Side-chain swaps in a minibinder against a Rothia transcriptional regulator

The starting design is a 64-residue minibinder that rests its second and third helices against a winged helix-turn-helix transcriptional regulator from Rothia. All structures and changes in binding described here are computed, not measured in the laboratory.

Target sequence: MTQSHHADRHKNSAEANTDHADHTAHVHEAPASAPLFEGSGPKDWEEQFGPSVAIFSALANPLRLAIAHHLVHRPHSVSELHTCLGISQPLASHHLRILREAHVIDREQHGRTTIYRLKDHHISHIVTDVHEHMREHHAD

Starting design: MSSKEAYEMYLALMKKLAPYVSEKNFNGFKEMLEKAMEQGDNEKLFGVYMLFYFYAKRQKAASQ

Predicted complex (target, then binder):
């Protein structure tokens, strides 16, 4: 799927071809742009974007980003995570709860063990890109 | 880092991508950033900045 499609608010009708040719060729590239602060609805920006901001906010903490980054590679139990990261199990559980409440991760019961994974591959891309962005801007 | 210092840092980073974002949308993100600063919430400042960054990056890709 290309990012170069025009938005459908571009104009209408084949009969507008003649009229459209007069005004043409605007640089409107609408299919790739979602309306943000121009939407319908009487809501403030917090209601509209709060859940998305919460996902990124949960990744601001170095331990939470490290946990999420391990989960990019494969699902883990809390036992594996606290051992890998060299932190206590209660601290790992605390941060896993924050990540889950922000909808960054899910948990599943596998036998007697609870396994944590990233919510989906969109979250996986976000975690990877946040990690790469932080390395680029804090390498100074 | 204080929330005011973080706000200034993120705003400077956002300005580098301003050419790819409409003025209205940029100002909307800036208002969200200001609100997080007023709340003293550094994690939310980061969250708003990263949301802006991914949005602007997508807009930049679409303009090419």
């Amino acid at each position: 799927m290309t990012q170069s499609h025009h938005a459908d608010r571009h104009k209408n009708s084949a009969e507008a071809n003649t009229d459209h040719a007069d005004h043409t060729a605007h640089v409107h590239e609408a299919p790739a742009s979602a309306p943000l602060f121009e939407g319908s609805g009487p809501k403030d920006w917090e209601e509209q974007f709060g859940p998305s901001v919460a996902i990124f906010s949960a990744l601001a903490n170095p331990l939470r980003l490290a946990i999420a980054h391990h989960l990019v590679h494969r699902p883990h139990s809390v036992s594996e995570l606290h051992t890998c990261l060299g932190i206590s199990q209660p601290l790992a559980s605390h941060h896993l709860r924050i990540l889950r409440e922000a909808h960054v991760i899910d948990r599943e019961q596998h036998g007697r063990t609870t396994i944590y994974r990233l919510k989906d591959h969109h979250i996986s891309h976000i975690v990877t890109d946040v990690h790469e962005h932080m390395r680029e801007h804090h390498a100074d | 880092m204080s929330s005011k210092e973080a706000y200034e840092m993120y705003l400077a980073l956002m300005k580098k991508l301003a050419p790819y974002v409409s003025e209205k949308n940029f100002n909307g993100f800036k208002e969200m950033l200001e609100k997080a600063m007023e709340q003293g919430d550094n994690e939310k400042l980061f969250g708003v900045y990263m949301l802006f960054y991914f949005y602007a990056k997508r807009q930049k890709a679409a303009s090419q």

Binder helix 2 meets the target loop at Leu36 and Phe37, along with helical Trp45 and Phe49. Helix 3 lays Phe46, Met50, Leu51 and Phe54 around target Phe56, on a largely nonpolar surface extending to Val130 and His133. Binder Glu43 and Lys44 form salt bridges with target Arg64 and Glu46, respectively. Each mutant is compared with the baseline, the best design so far, and its swaps are discarded unless stated otherwise.

1. The p.Asn25Asp mutant is predicted to roughly keep the affinity of the baseline. In helix 2, Asn25 lies against target Leu36 and Phe37. Aspartate, a good partner for backbone amides, adds hydrogen bonds to the backbone of both and touches target Pro35, but these contacts bring no clear benefit.

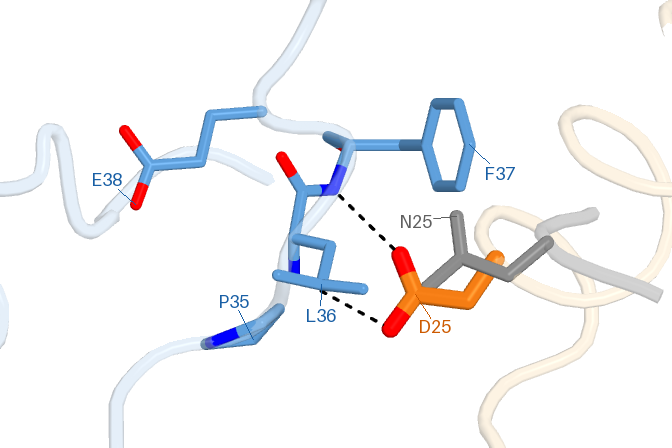
The p.Asn25Asp swap beside target Pro35 to Glu38, with the old side chain gray, the new one orange and target residues blue. Only one of the repeated predictions is pictured each time, with dashes for its possible hydrogen bonds; the text counts only contacts that most of the models share.

2. With p.Phe46Tyr/p.Met50Ile, the binder is expected to associate far less readily. Both original helix 3 residues cover target Phe56 and Val130, and the mutant cannot be placed reliably. Burying a hydroxyl or introducing a branched side chain may spoil the fit, but the two effects cannot be separated.

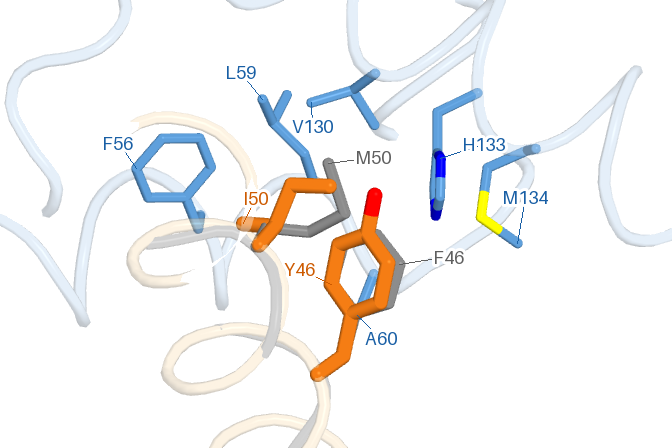
The p.Phe46Tyr/p.Met50Ile mutant laid onto the earlier pose, near target Phe56, Ala60, Val130 and His133.

3. Predicted binding with p.Lys44Asp/p.Tyr55Trp worsens sharply. Binder position 44 trades its salt bridge with target Glu46 for a hydrogen bond to Ser57, while Trp55 keeps the tyrosine's contact with target Leu36. The binder shifts, and its Lys35 pairs with target Glu46 instead. Charge reversal is a plausible cause, although the larger ring may contribute.

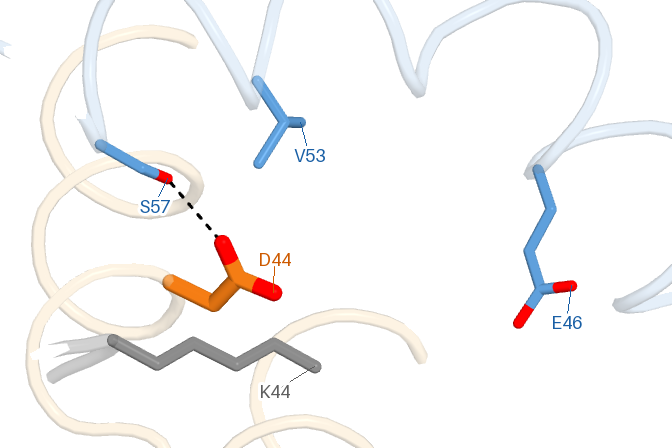
The p.Lys44Asp swap with target Glu46, Val53 and Ser57.

4. Under p.Leu51Trp/p.Arg58Lys, the modelled interaction is strongly disfavoured. Trp51 still meets target Phe49 and Phe56 but exchanges Ser52 for Val53. Binder Met32 loses target Phe49, and binder Glu31 reaches target Pro42. Neither side chain at binder position 58 makes a lasting contact, so crowding by tryptophan seems the likelier explanation.

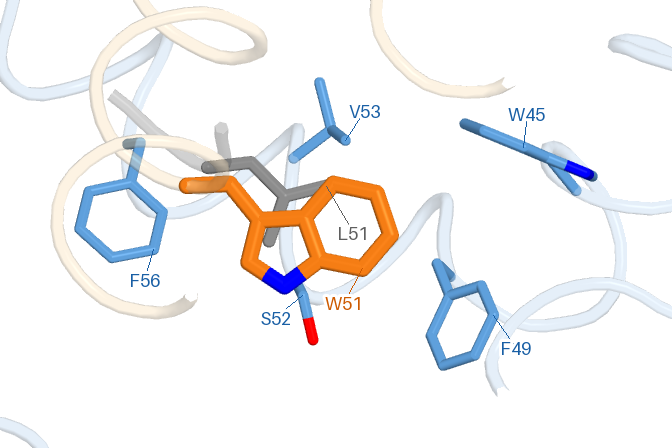
The p.Leu51Trp swap among target Phe49, Ser52, Val53 and Phe56.

5. The swap p.Phe54Asp leaves a far weaker predicted binder. Phe54, in helix 3, lies against target Phe56, Asp129 and Val130, whereas the mutant has no dependable bound arrangement. Aspartate probably fails to cover the nonpolar surface and brings a like charge close to target Asp129.

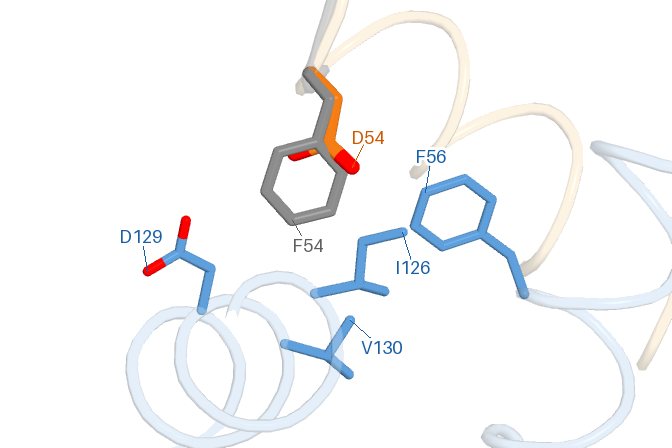
The p.Phe54Asp mutant laid onto the earlier pose, near target Phe56, Asp129 and Val130.

6. The pair p.Gly47Leu/p.Leu51Tyr is predicted to make the binder much less adherent. Binder Gly47 only grazes target Val53, Phe56 and Ser57, and binder Leu51 fits against target Phe49, Ser52 and Phe56. With both enlarged, no convincing complex emerges, suggesting little spare room beneath helix 3.

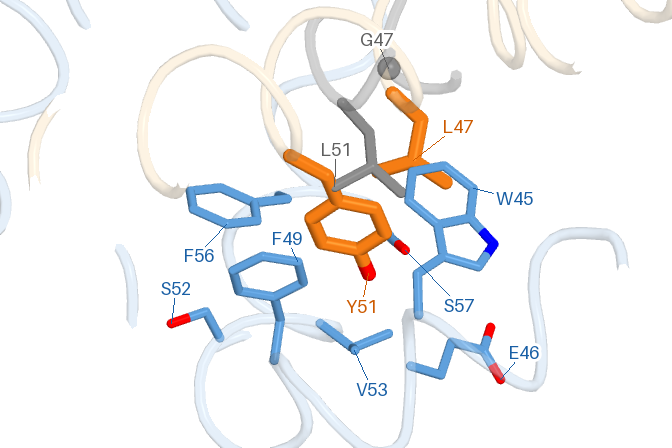
The p.Gly47Leu/p.Leu51Tyr swaps with target Phe49, Ser52, Val53, Phe56 and Ser57.

7. The p.Lys24Arg/p.Lys44Gln mutant is expected to lose affinity. In helix 2, Arg24 hydrogen-bonds to the backbone of target Phe37, a residue the lysine only brushes. Gln44 gives up the salt bridge to target Glu46 and merely skims Val53 and Ser57. The binder again shifts, with its Lys35 taking over the bridge, which may be a poor substitute for the original pairing.

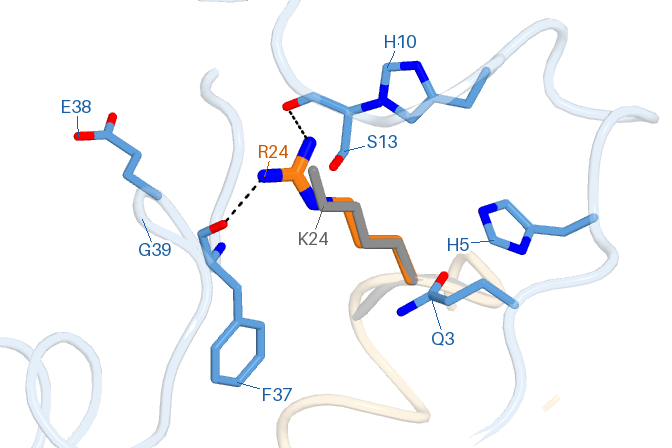
The p.Lys24Arg swap near target Phe37, Glu38 and Gly39, with the old binder laid onto the new pose.

8. With p.Gly47Ala/p.Gln59Met, the binder is predicted to associate far less readily. Ala47 presses on target Val53, Phe56 and Ser57, but binder Glu43, Val48 and Leu51 lose their respective contacts with target Ser57, Val53 and Ser52. Binder position 59 has no steady partner before or after. The likely inference is that even one added methyl group props the helices apart.

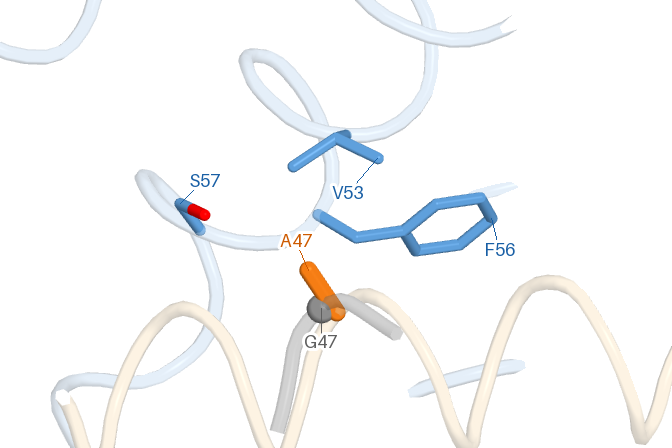
The p.Gly47Ala swap facing target Val53, Phe56 and Ser57.

9. Computed binding with p.Phe54Tyr holds about level. The pose shifts, and the ring stays against target Phe56 and Asp129 while leaving Val130. Set beside the aspartate mutant, this suggests that the position tolerates a polar group as long as an aromatic ring remains.

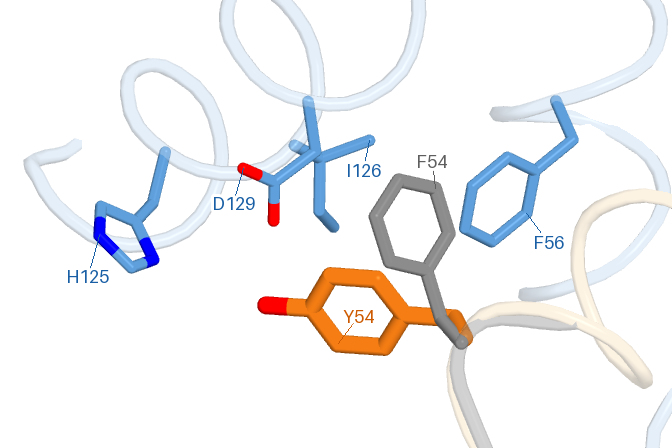
The p.Phe54Tyr swap near target Phe56 and Asp129, with the old binder laid onto the new pose.

10. Under p.Met50Leu, interaction is predicted to be heavily disfavoured. Met50 reaches target Phe56, Val130 and His133, but the leucine mutant finds no reliable placement. Both residues are nonpolar and similar in size, so methionine's flexible, unbranched shape probably matters.

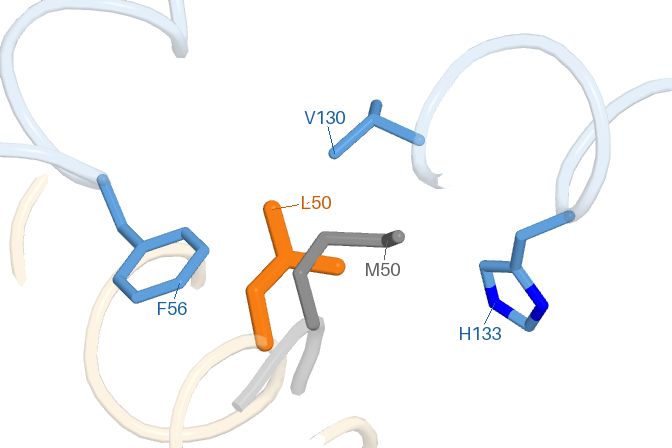
The p.Met50Leu swap with target Phe56, Val130 and His133.

11. The pair p.Met32Trp/p.Phe46Met leaves a much weaker binder in the prediction. Binder Met32 nestles among target Phe37, Trp45 and Phe49, while binder Phe46 covers target Phe56, Ala60, Val130 and Met134. The mutant's position is uncertain. Tryptophan may overfill the first site, or methionine may underfill the second.

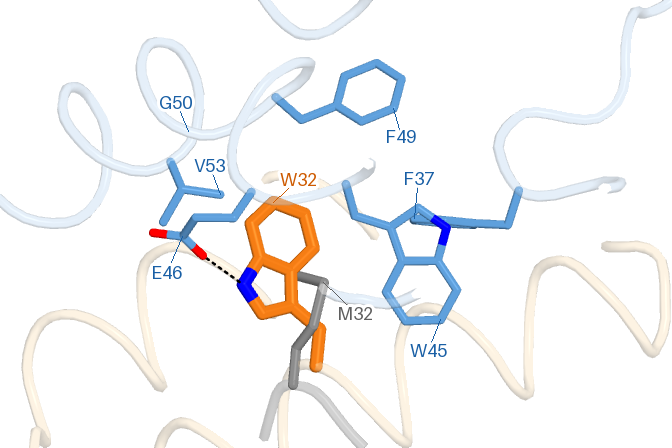
The p.Met32Trp swap among target Phe37, Trp45 and Phe49.

12. The swap p.Leu13Glu is predicted to make the binder grip more firmly, and this mutant becomes the baseline. Leu13, in helix 1, scarcely reaches target His137, and glutamate has no consistent partner. Binder Tyr49 also loses its hydrogen bond and packing with target His133. The contacts do not explain the gain.

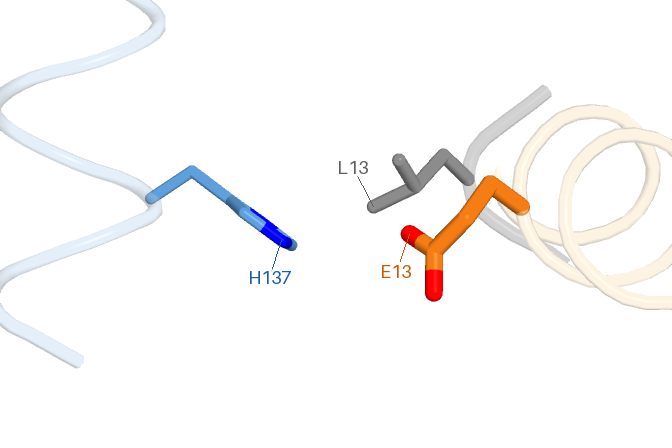
The p.Leu13Glu swap with target His137.

13. The p.Asn25Asp/p.Gln59Glu mutant is expected to gain affinity, and both swaps join Glu13 in the baseline. Asp25 again adds target Pro35 and hydrogen bonds to the backbone of Leu36 and Phe37. Near the end of helix 3, Glu59 hydrogen-bonds to target Ser33, where glutamine has no stable contact. Because Asp25 alone is neutral in the starting design, the benefit may come from Glu59 or from holding the loop at two points.

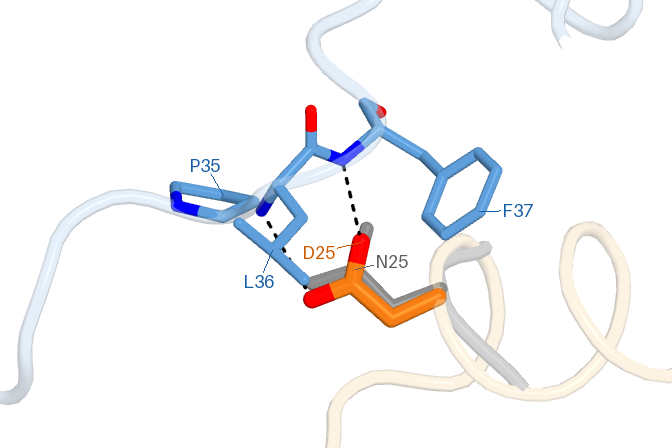
The p.Asn25Asp swap beside target Pro35, Leu36 and Phe37, with the old binder laid onto the new pose.

14. With p.Met50Phe/p.Arg58Glu, the modelled binder associates far less readily. Phe50 keeps methionine's contacts with target Phe56 and His133 and adds Val130 and Met134, while binder Phe46 gains target Phe56, Leu59 and Val130. Binder position 58 remains without a steady partner. These richer contacts do not account for the loss, which could reflect strain from the ring or the reversed charge.

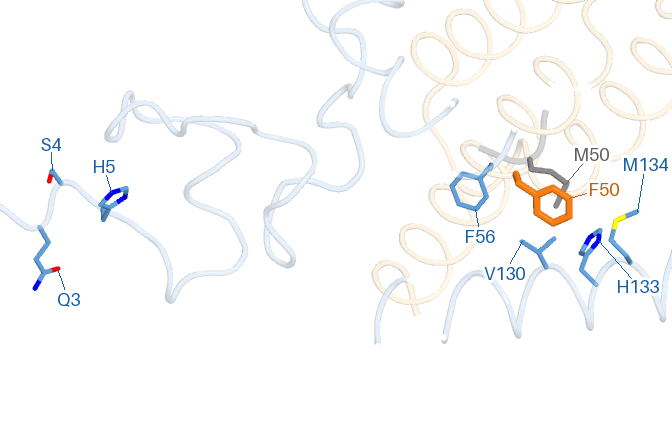
The p.Met50Phe swap with target Phe56, Val130, His133 and Met134.

15. Predicted binding with p.Phe46Asn/p.Arg58Val worsens greatly, and no trustworthy pose remains. In the baseline, Phe46 rests on target Ala60 and Met134, while binder Arg58 makes no lasting contact. Small, polar asparagine probably suits that patch poorly, though valine may also weaken the helix.

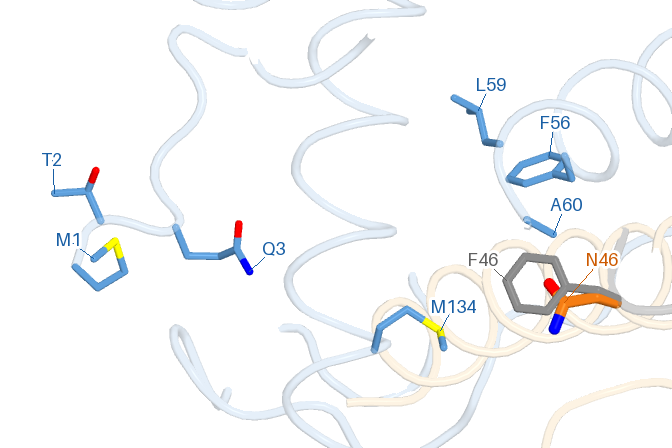
The p.Phe46Asn swap near target Phe56, Leu59, Ala60 and Met134.

16. Under p.Phe46Leu/p.Tyr53Gly, the computed interaction is strongly disfavoured. The swaps remove the rings lying on target Ala60 and Met134 and on target His133, and the mutant cannot be positioned with confidence. Lost packing or glycine's tendency to loosen a helix could be responsible.

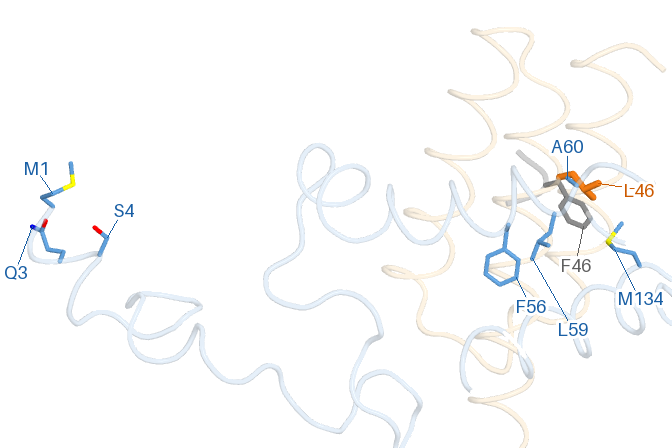
The p.Phe46Leu swap near target Phe56, Leu59, Ala60 and Met134.

The best design overall is mutant 13, which carries p.Leu13Glu/p.Asn25Asp/p.Gln59Glu. It is predicted to bind far better than the starting design, with a confidently modelled interface.

Final design: MSSKEAYEMYLAEMKKLAPYVSEKDFNGFKEMLEKAMEQGDNEKLFGVYMLFYFYAKREKAASQ

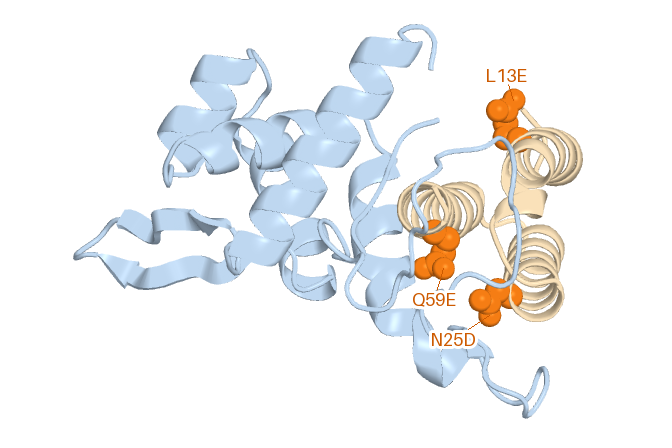
The whole final complex, with the target pale blue, the binder pale orange and the side chains of p.Leu13Glu/p.Asn25Asp/p.Gln59Glu as orange spheres.

The predictions favour a binder whose helix 3 fits closely over the nonpolar surface around target Phe56. Single swaps support methionine at binder position 50 and an aromatic ring, phenylalanine or tyrosine, at 54. Paired swaps suggest, less firmly, keeping binder Phe46, Leu51, Tyr53 and Met32, with glycine at 47 where the helices approach closely.

Around this core, the favoured design keeps Glu43 and Lys44 paired with target Arg64 and Glu46. It holds the target loop from Ser33 to Phe37 through the rings of binder Phe29 and Tyr55 and hydrogen bonds made by Asp25 and Glu59, and it carries glutamate at 13 for reasons the contacts leave open. The predictions argue against added bulk or charge in the core, branching at binder position 50 and loss of the Lys44 salt bridge. Extra contacts alone are an unreliable guide to better predicted binding.